The starting design was a 64-residue minibinder set against a DUF402 domain-containing protein from Bacilli.

Target: MAEWDISSIQSFDKVIERKIRYDSTIVDHNCLLLEADSQSIVLFHKVATTFTMVAEQNKLTIPEGSYTVAYYWRDQPFNLYIWRDENENYLGAYFNIVKNTGFKDNVLFFEDLIIDVVIFPNGEYFILDEDELPQPLAIMENGFVLQSLNTLIEKIDSFLPQLIHNANMNFQHKEIIPLVNTKRFIGKN

Starting binder: MEVTIRLRRRRNRDDDDAYDPVLEAEPDVADLGEAREAAQDLLDRYGHSGLEVEIEPSPRSRRR

Co-folded model of the target and the binder:
């Protein structure tokens, strides 16, 4: 069980999201802490560049100036990005399949297991990067990846609307965005 | 300047010209350095080590 030490954090602290890629490379991003408890952490960050995700023949565009509400769970094999535009309109969602999510010293870390799921505004979902797996999906991580993916897919229709609603009720841009714009939050200047 | 960034997946390992786009962006950047920073951020956040990165001038930025 990865460490989960939330004893010293405060709302709106700078937190580093640390992704450990399957090839063991590490990617860090600066985020703003919104919420933490014994089971979950919620982070917030800005979309710096308009981008379009392509899934089969479907496209989802997330404009620059949109924001991510990111949910991480101690005991779930996934984390979640919810994208909302500047006016808090829901744009779409993105799940990553992961293992070993933990928190220590203001670092939220997890091991990325390659598979992601994008959810379009109409509720359609697409599984991404299956063909990038080093082993067939059925045996990847001794079946953990397939099991985790199936668990997520069974949950999406009930789970995701609740989290979108939670973000709308509890994480309002007018209260958060000024904190994102301070030099304390971005940390790299 | 406007550039097109594509994160692409090789469709077939025996065909170097066959790629599927995974993520695309058309940022307006001051220079190629900013274009590379934007591409790296997208790759870091939404990509993985198996994707190829392409950066080129956007067709829309060309003068008529």
């Amino acid at each position: 069980m990865a460490e989960w030490d939330i004893s010293s954090i405060q709302s709106f602290d700078k937190v580093i999201e640390r992704k450990i890629r399957y090839d063991s490379t590490i990617v860090d991003h600066n985020c703003l802490l919104l919420e933490a408890d014994s089971q979950s952490i919620v982070l917030f960050h800005k979309v710096a560049t308009t981008f379009t995700m392509v899934a089969e023949q479907n496209k989802l565009t997330i404009p620059e100036g949109s924001y991510t509400v990111a949910y991480y769970w101690r005991d779930q094999p996934f984390n979640l990005y919810i994208w909302r535009d500047e006016n808090e309109n829901y744009l779409g969602a993105y799940f990553n399949i992961v293992k070993n999510t933990g928190f220590k010293d203001n670092v939220l870390f997890f091991e990325d297991l390659i598979i992601d799921v994008v959810i379009f505004p109409n509720g359609e979902y697409f599984i991404l990067d299956e063909d990038e797996l080093p082993q067939p999906l059925a045996i990847m991580e001794n079946g953990f990846v397939l099991q985790s993916l199936n668990t997520l897919i069974e949950k999406i229709d009930s789970f995701l609307p609740q989290l979108i609603h939670n973000a709308n009720m509890n994480f309002q841009h007018k209260e958060i965005i000024p904190l994102v714009n301070t030099k304390r939050f971005i940390g790299k200047n | 300047m406007e550039v097109t960034i594509r994160l692409r997946r090789r469709r077939n390992r025996d065909d170097d010209d066959a790629y599927d786009p995974v993520l695309e962006a058309e940022p307006d950047v001051a220079d190629l350095g900013e274009a590379r920073e934007a591409a790296q951020d997208l790759l870091d956040r939404y990509g993985h080590s198996g994707l190829e990165v392409e950066i080129e001038p956007s067709p829309r930025s060309r003068r008529r």

All structures and effects on binding were computed; none was measured in an experiment.

The binder's second strand paired with a target strand, its Val22 and Glu24 making backbone hydrogen bonds to target Val54 and Thr52. Binder Leu23, Ala25 and Leu42 gathered around target Phe51. From the binder's helix, Tyr46 reached target Phe51, Met53, Tyr81, Trp83 and Tyr94, while Asp44 and Arg45 engaged target Lys19, Arg21 and His45. Binder Arg9 formed a salt bridge with target Asp131, and binder His48 hydrogen-bonded to target Asp129.

Step 1. Carrying D41E and S49P, the modelled complex appeared more stable than the starting one. In the helix, Asp41 had only grazed target His29, whereas the longer glutamate hydrogen-bonded to it. In the following loop, Ser49 had brushed target Asp23, and proline settled against both that residue and target Arg21. Either gain could have helped, and this variant became the current lead.

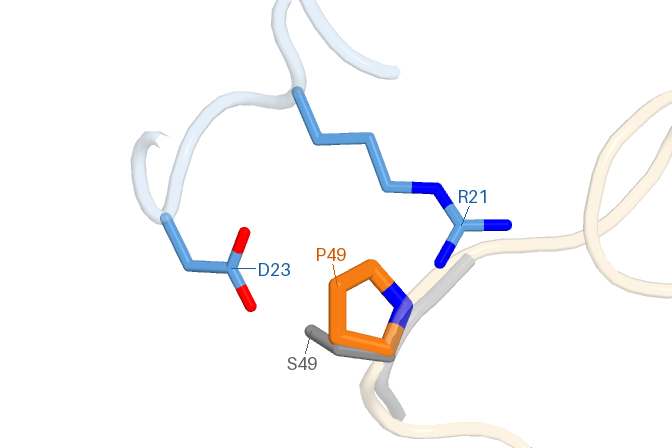
S49P beside target Arg21 and Asp23, with the old side chain gray, the new one orange and target residues blue. The close-ups each come from a single predicted structure, whose polar contacts are dashed; some don't hold up in repeat predictions, and the text doesn't count them.

Step 2. L23K with H48Y versus the current lead: a large predicted advantage to the lead. Strand residue Leu23 had rested on target Phe51 and Met53, and loop residue His48 had hydrogen-bonded to target Asp116, Asp129 and the Ile114 backbone. The variant could not be placed reliably, perhaps because a charge faced a hydrophobic patch while a larger ring crowded a polar site.

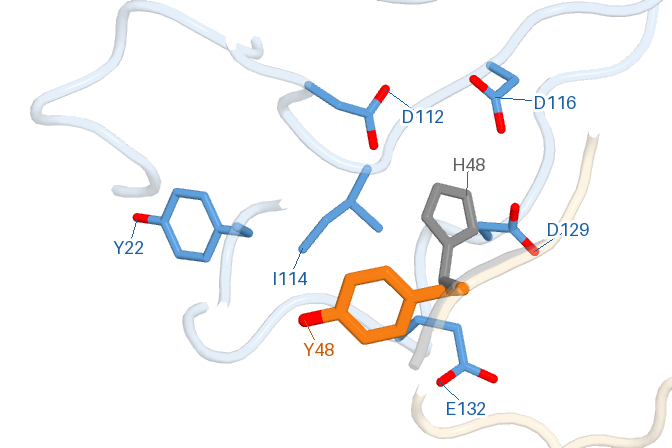
H48Y among target Asp112, Ile114, Asp116 and Asp129.

Step 3. With L23D and H48R, binding was expected to decrease sharply relative to the current lead. No dependable bound arrangement emerged. Arginine might have complemented the target aspartates near binder position 48, but a carboxylate at binder position 23 was a poor chemical match for target Phe51 and Met53. The two effects could not be separated.

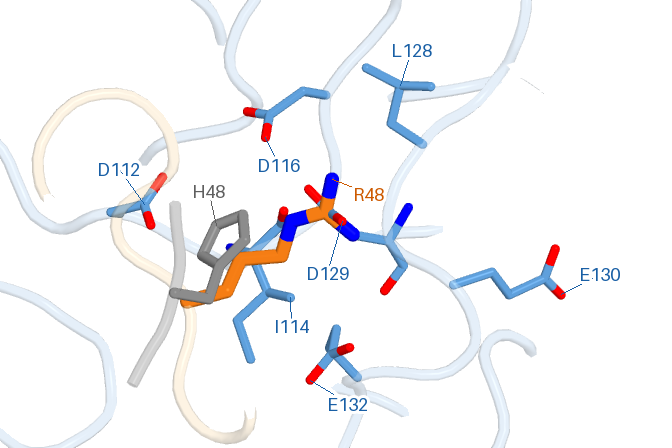
H48R, overlaid on the earlier design's pose, near target Asp112, Asp116 and Asp129.

Step 4. In the P21V and E52D variant, predicted recognition of the target was better. The contacts did not explain why. Binder Val21, on the second strand, skimmed target Val54 just as proline had, and binder position 52, on the third strand, had no lasting target contact before or after. Binder Glu24 even lost its packing against target Val54. Both swaps joined the current lead.

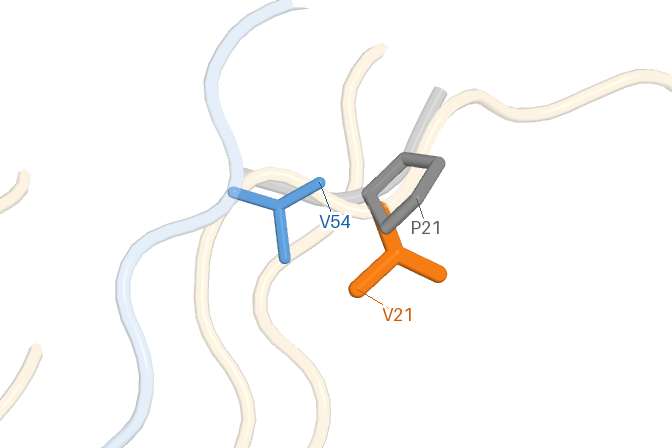
P21V next to target Val54.

Step 5. Given L23K and E41P, computed binding dropped steeply, and the binder's position became uncertain. Lysine replaced the leucine lying on target Phe51 and Met53, while proline removed the side chain that bonded to target His29. Lacking a backbone amide hydrogen, proline may also have disturbed the helix.

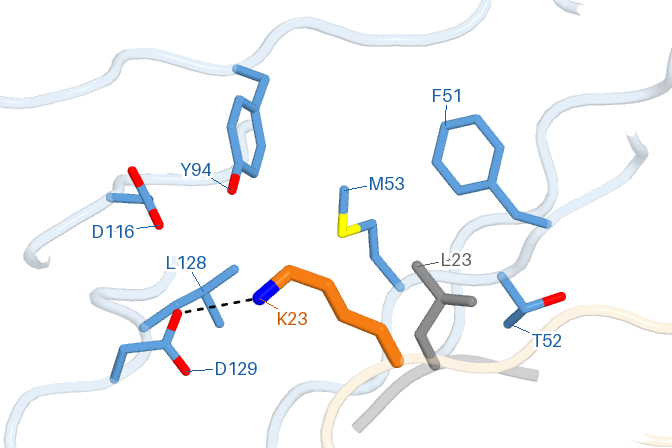
L23K with target Phe51, Met53 and Tyr94.

Step 6. Following R9Y and L23V, the complex was predicted to be much less stable. On the first strand, Arg9 had lain against target Asp131 and Glu132. Tyrosine kept the Glu132 contact and bonded to the backbone of target Asp129, but gave up the Asp131 salt bridge. Binder Val23 still touched target Phe51 and Met53. The lost charge pair, a looser fit by the smaller valine, or both may have been responsible.

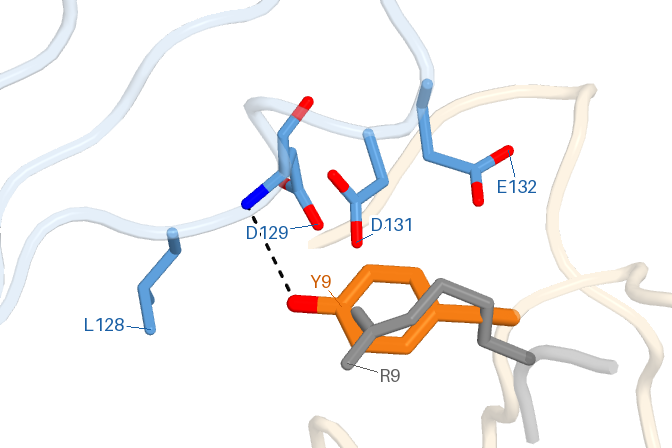
R9Y near target Asp129, Asp131 and Glu132.

Step 7. Carrying E24D and H48N, the modelled complex appeared about as stable as the current lead. Binder Asp24 preserved the strand pairing with target Thr52 but lost the salt bridge to target Lys59. His48, which in this lead simply leaned on target Asp129, gave way to an asparagine that hydrogen-bonded to target Asp129 and Glu132. Binder Leu51 also met that glutamate. Gains and losses may have cancelled, and neither swap was kept.

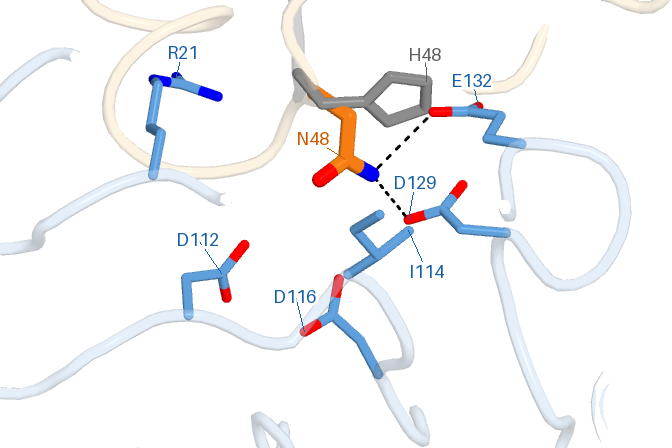
H48N with target Asp116, Asp129 and Glu132.

Step 8. V21I with A25L versus the current lead: predicted advantage to the lead. Binder Ile21 remained marginal to target Val54. Farther along the strand, Leu25 touched target Thr49 as well as Phe51, while binder Pro27 lost its own Thr49 contact. Binder Tyr46 gained a hydrogen bond to target Trp83. The extra bulk seemed to rearrange the packing without improving it.

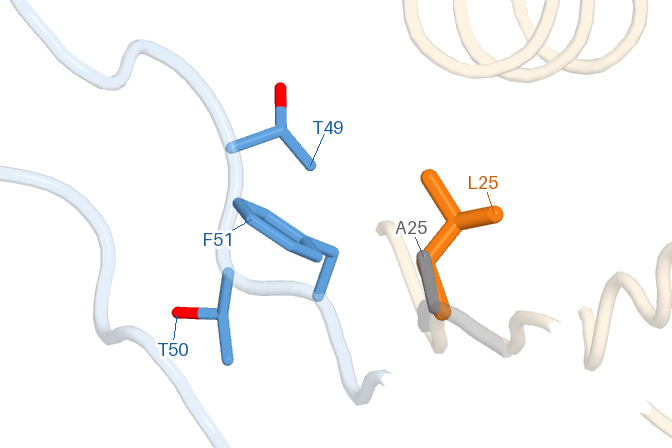
A25L beside target Thr49, Thr50 and Phe51.

Step 9. Once L23F and Y46R were introduced, binding was expected to fall far below that of the current lead. The variant had no trustworthy placement. Binder Tyr46 had nestled among the target's aromatic rings, sharing target Phe51 and Met53 with binder Leu23. A charged arginine probably suited that surface badly, and phenylalanine may have added crowding.

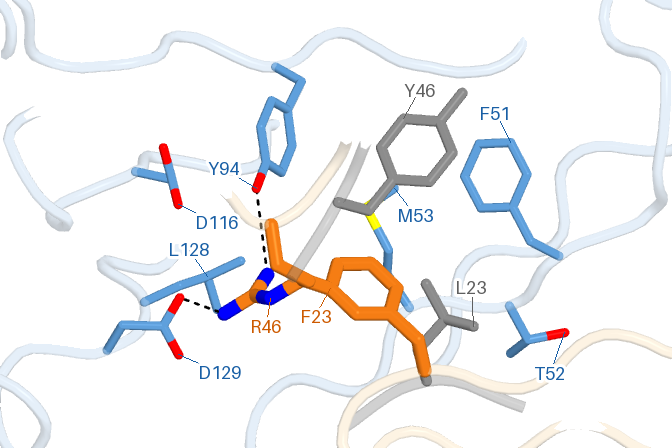
Y46R and L23F with target Phe51, Met53, Tyr94 and Asp129.

Step 10. In the L7Y and H48P variant, computed recognition of the target was much poorer. Binder position 7, on the first strand, made no persistent target contact in either form. Pro48 kept the loop against target Asp129 and added target Glu132, so the contacts offered no clear cause. A stiffened loop or a disturbed binder fold was possible.

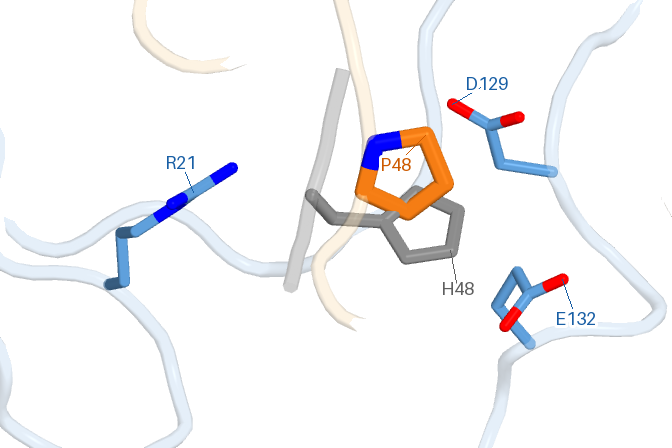
H48P near target Arg21, Asp129 and Glu132.

Step 11. Given L23Y and A25Y, predicted binding dropped heavily, with no convincing bound structure. Binder Leu23 and Ala25 had both pointed from the same face of the strand toward target Phe51. Two tyrosines were plausibly more than that space could hold.

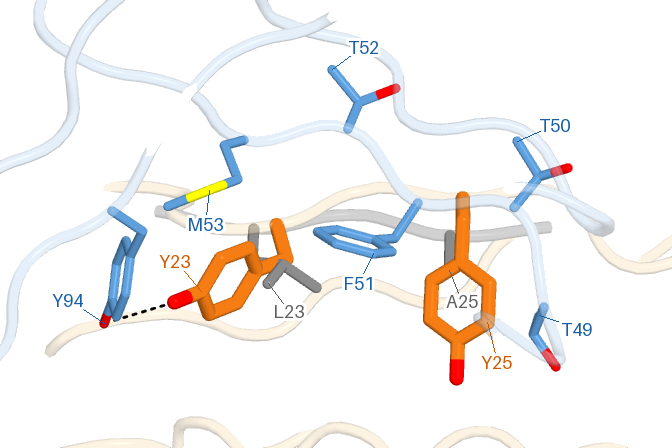
L23Y and A25Y alongside target Thr49, Phe51 and Met53.

Step 12. Following E24Y and A38I, the modelled complex was more stable. Binder Tyr24 kept the backbone bond to target Thr52 and exchanged a salt bridge for packing across target Thr52, Val54 and Lys59. In the helix, Ile38 rested on target Thr49, which alanine had scarcely reached, although binder Pro27 lost contact there. Broader nonpolar coverage at either site could explain the gain. Both swaps entered the current lead.

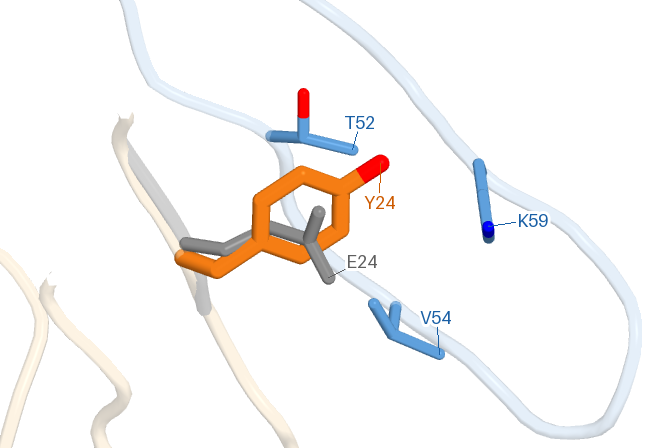
E24Y with target Thr52, Val54 and Lys59.

Step 13. Carrying I38L and L42V, the complex appeared less stable than the current lead in the prediction. Binder Leu38 still met target Thr49. One helical turn away, the shorter Val42 lost leucine's contact with target Phe51 and only grazed Thr49. Binder Tyr24 slipped off target Lys59, while binder Arg45 gained a salt bridge to target Glu17. Thinner packing around Phe51 was a plausible cost.

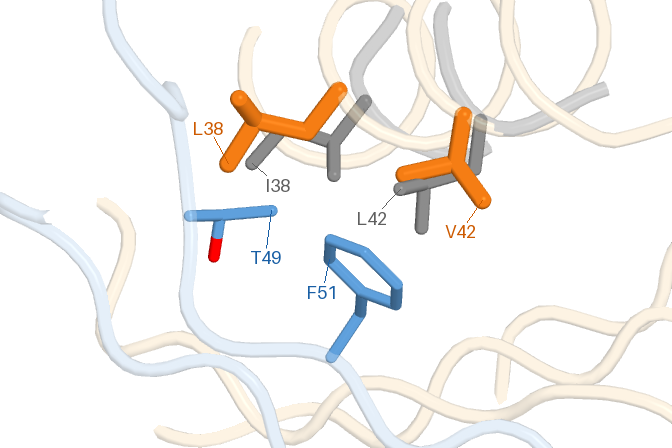
I38L and L42V beside target Thr49 and Phe51.

Step 14. L23F with G50Y versus the current lead: the lead held the advantage in computed binding. Binder Phe23 retained target Met53 but lost Phe51. In the loop, Gly50 had hardly met target Glu132, whereas tyrosine lay against target Ile114. That addition apparently did not offset the losses, which included the salt bridge from binder Arg9 to target Asp131.

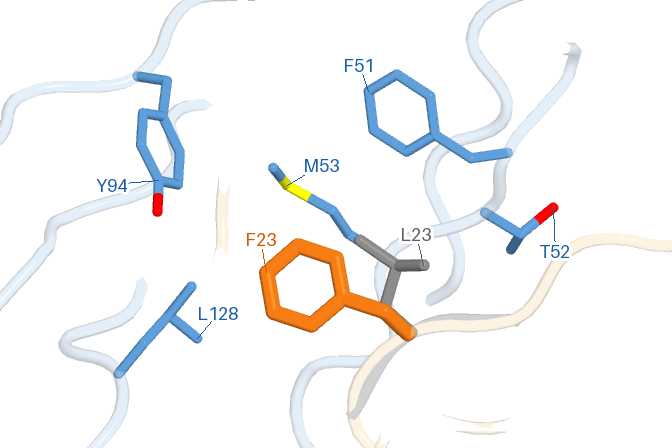
L23F near target Phe51, Met53 and Tyr94.

Step 15. With E41S and P49W, binding was expected to decrease greatly relative to the current lead, and the binder could not be positioned with confidence. The swaps replaced the glutamate bonded to target His29 and the proline seated on target Arg21 and Asp23. Serine was probably too short for the same bond, and tryptophan may have been too bulky for the loop.

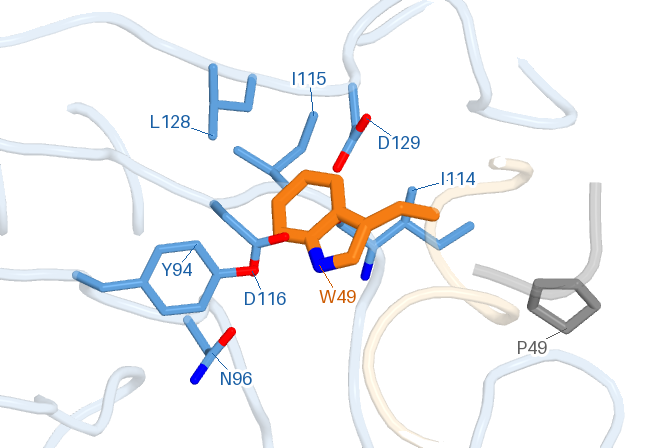
P49W, overlaid on the earlier design's pose, with target Tyr94, Ile114, Asp116 and Asp129.

Step 16. In the V22N and A25V variant, predicted recognition was far poorer, and the binding mode was unresolved. Binder Val22 had paired with target Val54 through its backbone, so asparagine's weaker preference for strands may have mattered. A branched side chain at binder position 25 may also have crowded target Phe51.

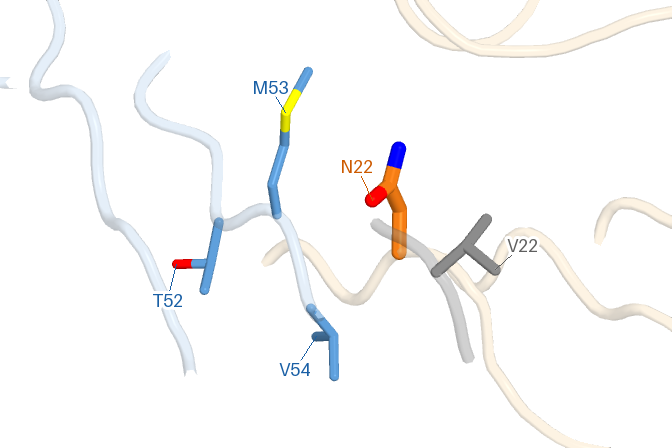
V22N, overlaid on the earlier design's pose, beside target Thr52, Met53 and Val54.

Step 17. Given L23G and Y46R, modelled binding dropped sharply. Binder Gly23 had no side chain to cover target Phe51 and Met53. Arg46 abandoned tyrosine's aromatic partners for a salt bridge with target Asp129. Neighboring contacts shifted too: binder Glu41 and Arg45 lost target His29, Arg45 moved onto Phe51, and binder His48 bonded to target Arg21 and Glu132. The new polar contacts seemed unable to replace the hydrophobic ones.

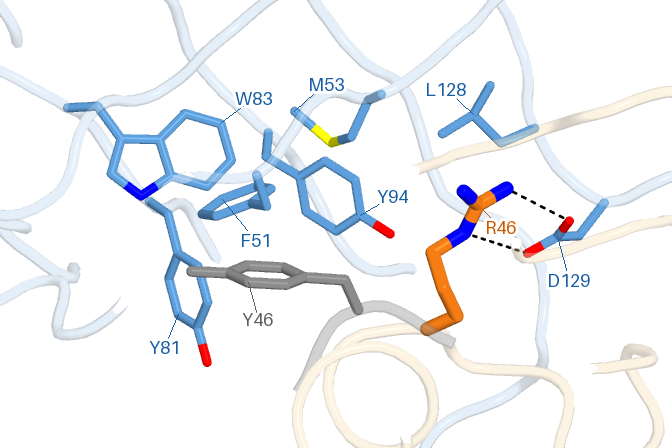
Y46R with target Phe51, Tyr81, Trp83, Tyr94 and Asp129.

Step 18. Following L23K and E26D, the complex was predicted to be less stable. Binder Lys23 touched target Met53 but no longer Phe51. In the adjoining loop, Asp26 lost glutamate's faint contact with target Thr50. The Phe51 loss looked the likelier cause, though neither swap was tested alone.

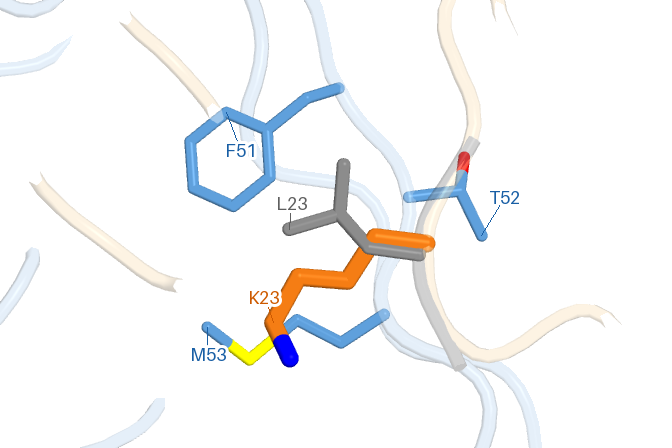
L23K beside target Phe51, Thr52 and Met53.

The best design overall came from step 12 and carried P21V, E24Y, A38I, D41E, S49P and E52D. It was predicted to bind far better than the start, with a confidently modelled interface.

Final binder: MEVTIRLRRRRNRDDDDAYDVVLYAEPDVADLGEAREIAQELLDRYGHPGLDVEIEPSPRSRRR

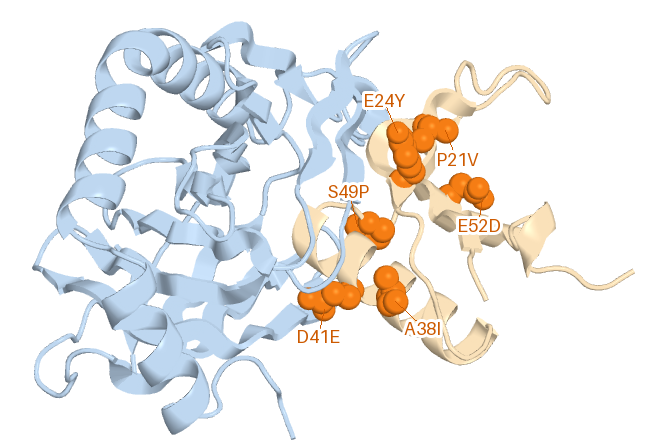
The final complex, with the target pale blue, the binder pale orange and side chains that differ from the start as orange spheres.

The predictions favored a binder strand whose backbone at positions 22 and 24 paired with target Val54 and Thr52, beside closely fitted hydrophobic packing around target Phe51. Binder Leu23, Ala25, Leu42 and Tyr46 supplied that packing, with the tyrosine extending to target Met53, Tyr81, Trp83 and Tyr94. At the edges, an aromatic ring at binder position 24 and isoleucine at 38 were favored together, as were glutamate at 41 and proline at 49.

Around this center, the favored side chains were polar. Binder Arg9 and Asp44 paired with target Asp131 and Arg21, respectively, and binder Arg45 bonded to target His45. Binder position 48 suited a compact hydrogen-bonding residue: in the final model, histidine engaged target Asp112, Asp116 and Asp129, and asparagine had been tolerated in one pairing.

The predictions disfavored variants that replaced binder Leu23, enlarged Ala25, shortened Leu42, put arginine at 46, removed the charge at 9, or placed proline at 41 or 48. Variants with bulky residues at 48 to 50, or asparagine at 22, also fared poorly. Because every step changed two residues, these preferences remained inferences, with the most consistent support for keeping leucine at 23 and alanine at 25 against target Phe51.